# Design review: a minibinder against a MarR family regulator

The target was a DNA-binding transcriptional regulator of the MarR family.

Target sequence: MLDLNQTSQQRLVMETFFFGYQAFTAKADDMLARRGLSRVHQRILFFIAREPGLSNKALLEVLNVSKQALNIPLRQLLEMQLVAMETDAADKRKRRLSLTRGGAALEQTLRREQMRLVQAALASAGADAAEGWLAFNQALAGRQESETESQDSSSPSVDS

Starting binder sequence: SSDLTEDEAIDRVVDRVRDAMEDEFLAENGGNREALDNELELARVIARIYVRQQGGSLDEDFLDEAQDWVIDFFD

Every structure and binding outcome described here was predicted by computation, and none was measured in an assay.

## 1. E39N

The starting design served as the first template. Its Glu39, in helix 2, formed a hydrogen bond with target Asn71. The E39N mutant showed essentially unchanged predicted binding to the target, and the replacement was not kept.

Asn39 only grazed Asn71. Elsewhere, binder Phe73 gained a backbone hydrogen bond to target Asn56 and contact with target Leu74, while binder Glu41 came near the like-charged target Glu79. These shifts may have offset one another, or the original hydrogen bond may have been worth little.

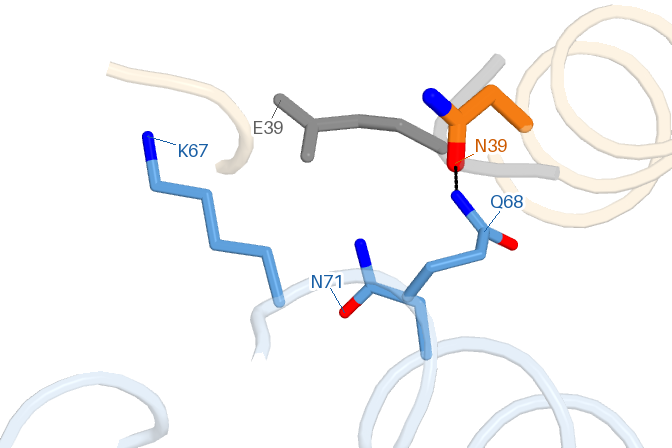
E39N, with the old side chain in gray, the new one in orange, and target Lys67, Gln68 and Asn71 in blue. Here and below, any dashes link polar atoms that lie close in one sampled model; the discussion ignores those that don't recur across predictions.

## 2. I46Y

Binder Ile46, in helix 2, rested against target Met85. Predicted affinity for the target after I46Y was sharply reduced, so the template stayed as it was.

The mutant could not be placed reliably on the target. A tyrosine ring was probably too bulky, or its hydroxyl too polar, for a site where a branched hydrocarbon side chain had met a methionine.

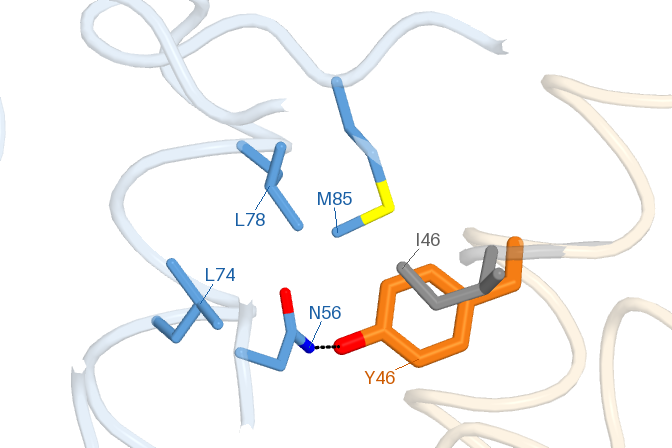
I46Y, shown with target Asn56, Leu74, Leu78 and Met85.

## 3. D75W

Asp75, the loop residue that ended the binder chain, made only glancing contact with target Lys57. The binder was modified through D75W, and its computed affinity fell steeply. Asp75 was retained.

No dependable bound arrangement emerged. Losing a negative charge near the lysine or adding a large, exposed ring could have contributed, but so faint a contact did not explain the size of the loss.

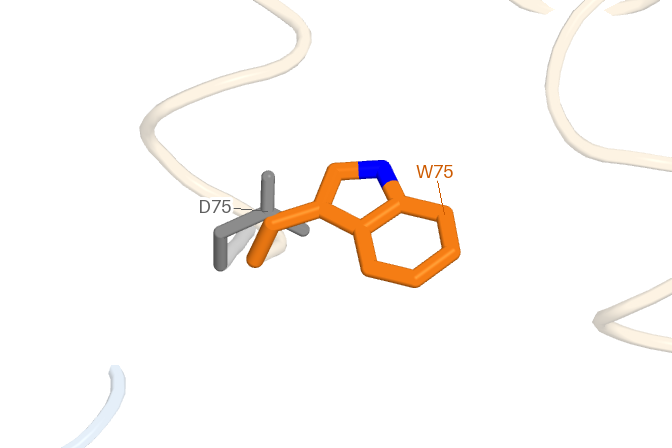
D75W, with the mutant laid onto the template's pose and no target residue near enough to draw.

## 4. N38Q

Binder Asn38, in helix 2, lay against target Ile72. What was modeled here was N38Q, and it appeared to impair binding to the target. It was not adopted.

Gln38 still met Ile72, so the contacts did not account for the decline. Glutamine carries the same amide on a longer, more flexible arm, which may have fitted less neatly.

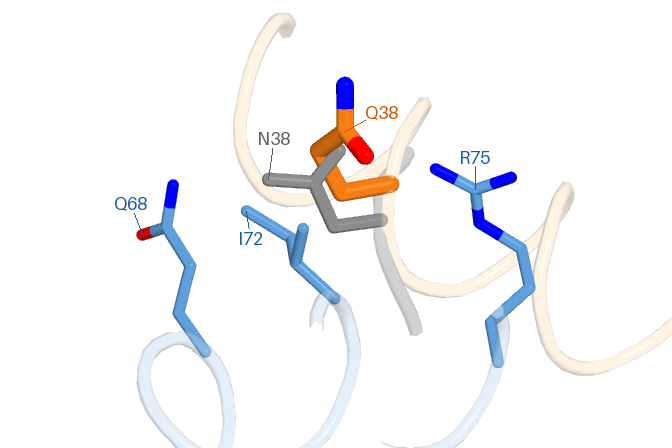
N38Q, shown with target Gln68, Ile72 and Arg75.

## 5. A35T+L42H

In binder helix 2, Ala35 brushed target Gln68, and Leu42 sat against target Asn71 and Arg75. The A35T+L42H mutant showed greatly reduced predicted binding, and neither replacement went forward.

Its position on the target was too uncertain to assign contacts. Leucine can pack along the hydrocarbon stretch of an arginine, a role that a rigid, polar histidine might fill badly. Threonine also suits helices less well than alanine, however, and neither replacement was tried alone.

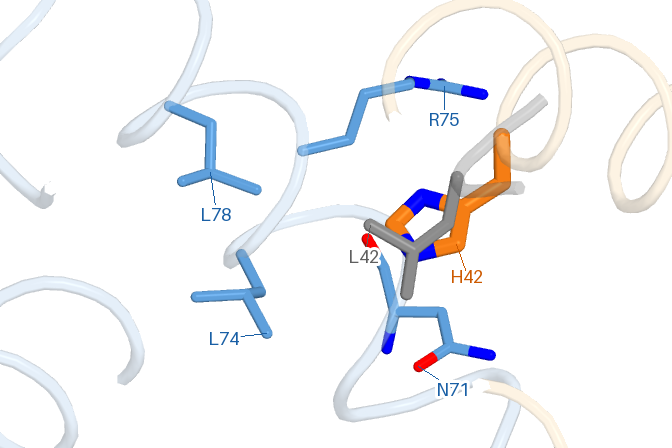
L42H, shown with target Asn71, Leu74, Arg75 and Leu78.

## 6. F74Y

Binder Phe74, in helix 3, scarcely reached target Asn56. After F74Y, modeled affinity for the target was reduced, and the template kept its phenylalanine.

The mutant gave no trustworthy complex. The only addition was a hydroxyl, which suggested that this position preferred a wholly nonpolar ring, though the contacts did not show why.

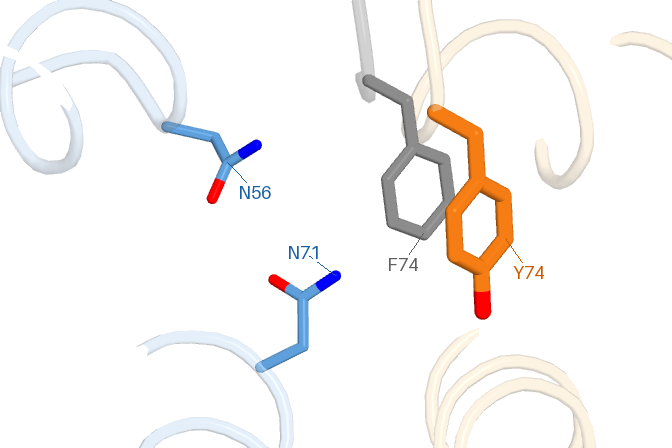
F74Y, shown with target Asn56 and Asn71.

## 7. E34G

Binder Glu34, in helix 2, had marginal contact with target Gln68. With the binder modified through E34G, predicted affinity held steady, and the template was left alone.

Gly34 made no lasting contact with the target. Binder Glu39 gained a hydrogen bond to Gln68, and binder Phe73 again picked up a backbone hydrogen bond to target Asn56 and packing with target Leu74. The Glu34 side chain seemed dispensable, although these gains may have masked a cost of putting glycine in a helix.

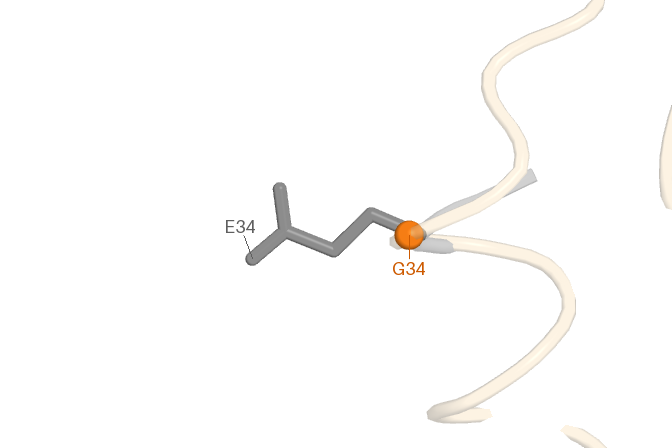
E34G, with the old binder laid onto the new pose and no target residue close enough to draw.

## 8. E41Y

Binder Glu41, in helix 2, lightly touched target Arg75. The replacement modeled was E41Y, and it appeared to impair binding severely. It was discarded.

No convincing placement on the target was found. An acidic group may have complemented the arginine even without a close salt bridge, or the ring may have crowded the edge of the interface.

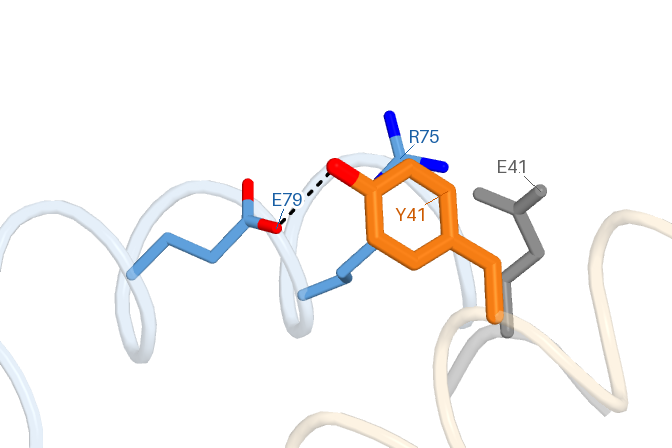
E41Y, shown with target Arg75 and Glu79.

## 9. Q54S

Gln54 lay in a binder loop and had no persistent contact with the target. The Q54S mutant showed about the same predicted binding as the template and did not displace it.

Ser54 was equally uninvolved. Exchanging one polar side chain for another probably mattered little at a position that did not engage the target.

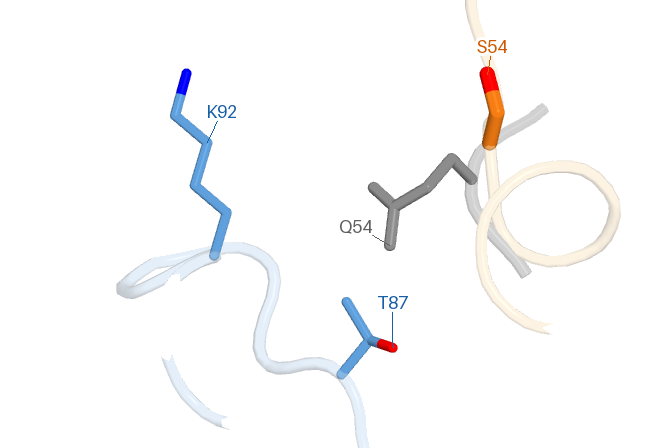
Q54S, shown with target Thr87 and Lys92.

## 10. I46S

Binder Ile46, which leaned on target Met85, was this time replaced by serine. Expected affinity for the target after I46S was far lower, and isoleucine remained.

The bound position could not be established. Small, polar serine presumably gave up the hydrophobic packing against the methionine. Together with I46Y, this suggested that the site needed a nonpolar side chain of moderate size.

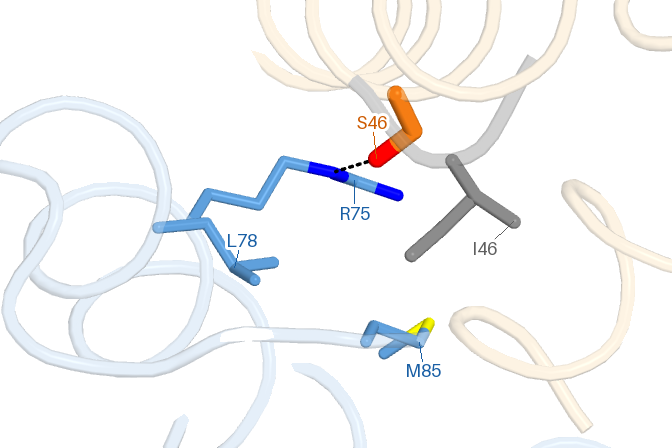
I46S, shown with target Arg75, Leu78 and Met85.

## 11. D72N

Binder Asp72, in helix 3, was joined to target Arg95 by a backbone hydrogen bond. D72N was introduced into the binder, and its predicted affinity fell. The replacement was dropped.

Asn72 lacked that bond and lay against target Arg93 instead. Asparagine has nearly the shape of aspartate but no charge, so weaker attraction to this basic patch of the target was a plausible cause.

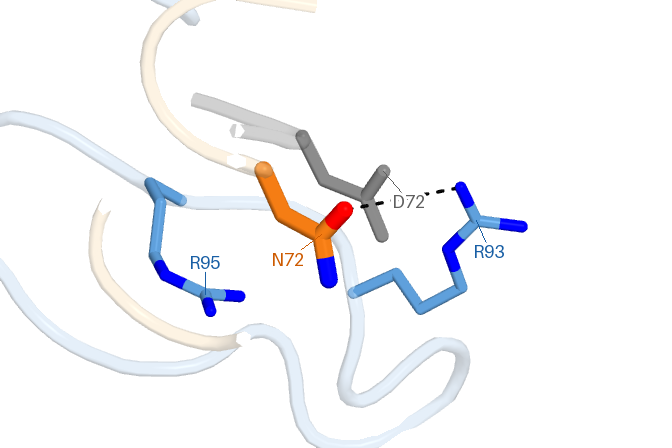
D72N, shown with target Arg93 and Arg95.

## 12. A35R

Binder Ala35, in helix 2, just reached target Gln68. In this case A35R was modeled, and it appeared to weaken binding. The template kept Ala35.

Arg35 both hydrogen-bonded to Gln68 and lay along it. Binder Gln53 also gained contact with target Glu86, as did binder Phe73 with target Leu74. The added contacts did not explain the decline; the cost of immobilizing a long, charged side chain may have outweighed them.

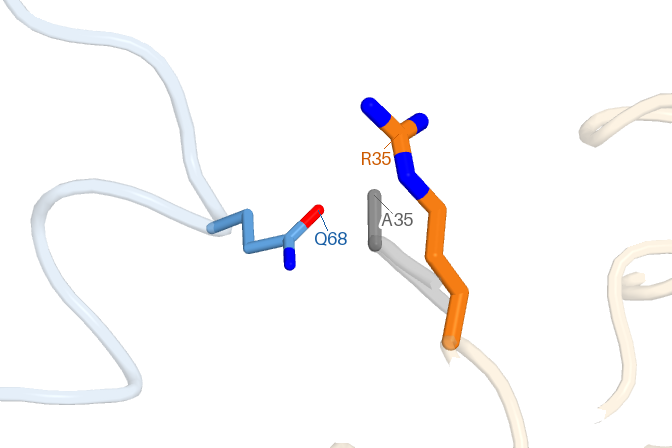
A35R, shown with target Gln68.

## 13. W69F

Binder Trp69, in helix 3, pressed against target Met85, Thr87 and Arg95. The W69F mutant showed improved predicted binding to the target and became the new template.

Phe69 stayed against Met85 and Thr87, although the Arg95 contact was absent in this model. The smaller ring probably preserved the useful hydrophobic packing while fitting more easily against the target's strand and neighboring loop.

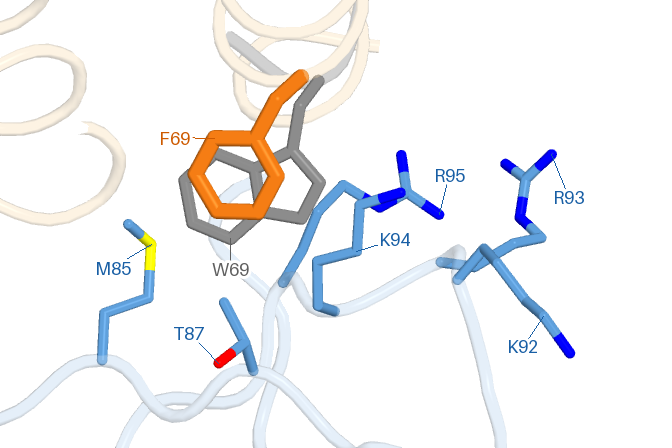
W69F, shown with target Met85, Thr87, Lys92, Arg93, Lys94 and Arg95.

## 14. M21I

In the template carrying W69F, Met21 of helix 1 had no sustained contact with the target. Computed affinity after M21I was improved, and the replacement was carried forward alongside W69F.

Ile21 did not engage the target either, so direct contacts offered no explanation. The less flexible isoleucine may have firmed up the binder's own packing and so steadied the helices facing the target.

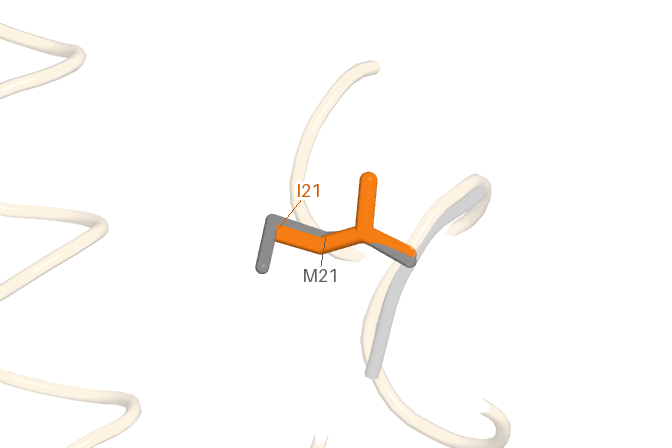
M21I, with no target residue near enough to be drawn.

## 15. E39F+E41D

In helix 2 of the updated template, Glu39 formed a salt bridge with target Lys67 and a hydrogen bond with target Asn71, while Glu41 skimmed target Arg75. The binder was modified through E39F+E41D, and its predicted affinity rose. Both replacements joined the template.

Phe39 only brushed target Gln68 and Asn71, and Asp41 remained at the fringe of Arg75. Binder Phe25 now lay against Gln68, and binder Phe73 gained contact with target Leu74 while losing it with target Leu97.

The benefit may have come from a small resettling of the interface that more than repaid the lost salt bridge. Unlike E41Y, this mutant also kept a negative charge at position 41. Neither replacement was tried alone, so neither could be given the credit.

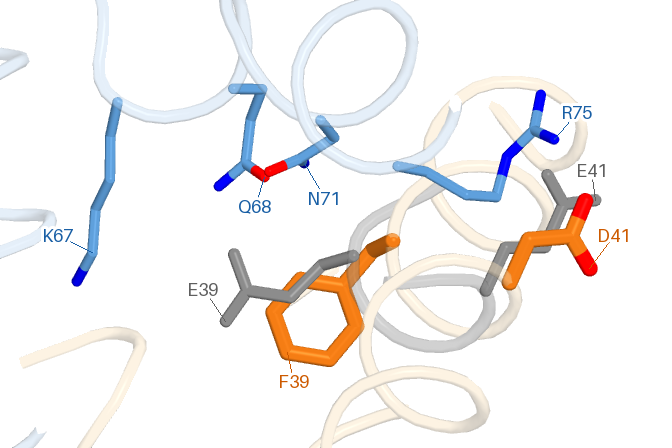
E39F+E41D, shown with target Lys67, Gln68, Asn71 and Arg75.

## 16. F73I

Binder Phe73, in helix 3, nestled among target Asn56, Leu74, Met85 and Arg95 and made a backbone hydrogen bond to Asn56. When F73I was modeled, it appeared to impair binding greatly, and it was rejected.

Ile73 kept the backbone bond but none of the packing, and binder Gln53 lost a hydrogen bond to target Thr87. New contacts from binder Phe39 to target Asn71, and from binder Phe74 to target Asn56 and Leu60, did not compensate. Isoleucine, though hydrophobic, probably lacked the reach and flat face needed to fill this site.

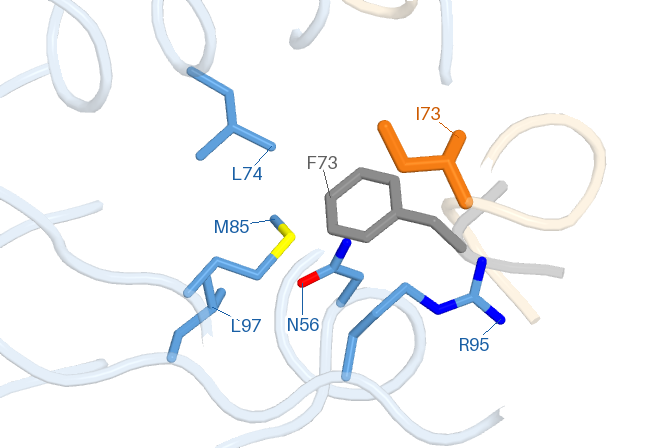
F73I, shown with target Asn56, Leu74, Met85, Arg95 and Leu97.

## The resulting design

The best design overall was mutant 15, which carried M21I+E39F+E41D+W69F. Its predicted binding was far better than that of the starting design, and its interface was modeled with confidence.

Final binder sequence: SSDLTEDEAIDRVVDRVRDAIEDEFLAENGGNREALDNFLDLARVIARIYVRQQGGSLDEDFLDEAQDFVIDFFD

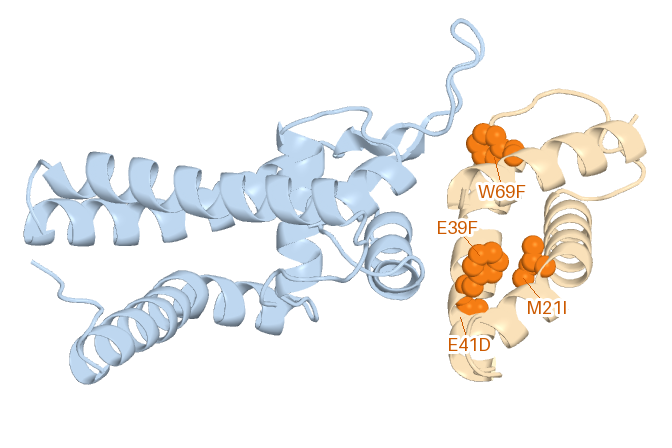
The whole final complex, with the target in pale blue, the binder in pale orange and the side chains that differ from the start as orange spheres.

## What this target wants from a binder

The predictions favored well-fitted hydrophobic side chains around target Met85, which was met by binder Ile46, Ile49, Phe69 and Phe73. Position 46 appeared to need a medium-sized aliphatic residue, as both tyrosine and serine were very costly. Phenylalanine was preferred to tryptophan at position 69 and strongly preferred to isoleucine at position 73.

Binder helix 2 also ran along a target helix, with Asn38 on target Ile72, Leu42 on target Asn71, Leu74 and Arg75, and Val45 on target Arg75, Leu78 and Glu79. Binder Phe25 covered target Gln68, and binder Gln53 hydrogen-bonded to the backbone of target Met85 and Thr87. Positions 25, 45, 49 and 53 were never varied, so their value was inferred from contacts alone.

Acidic binder residues were favored near basic target residues: position 72 by Arg95 and, more tentatively, 41 by Arg75 and 75 by Lys57. Isoleucine was favored at binder position 21, away from the target, and Phe39 with Asp41 was favored as a pair. Positions 34, 39 and 54 each tolerated a smaller residue.

The predictions argued against tyrosine at binder positions 41 and 74, tryptophan at 75, a longer amide at 38, arginine at 35, and the A35T+L42H pair. Extra contacts at the rim did not ensure better predicted binding, and the fit of the hydrophobic center appeared to matter more.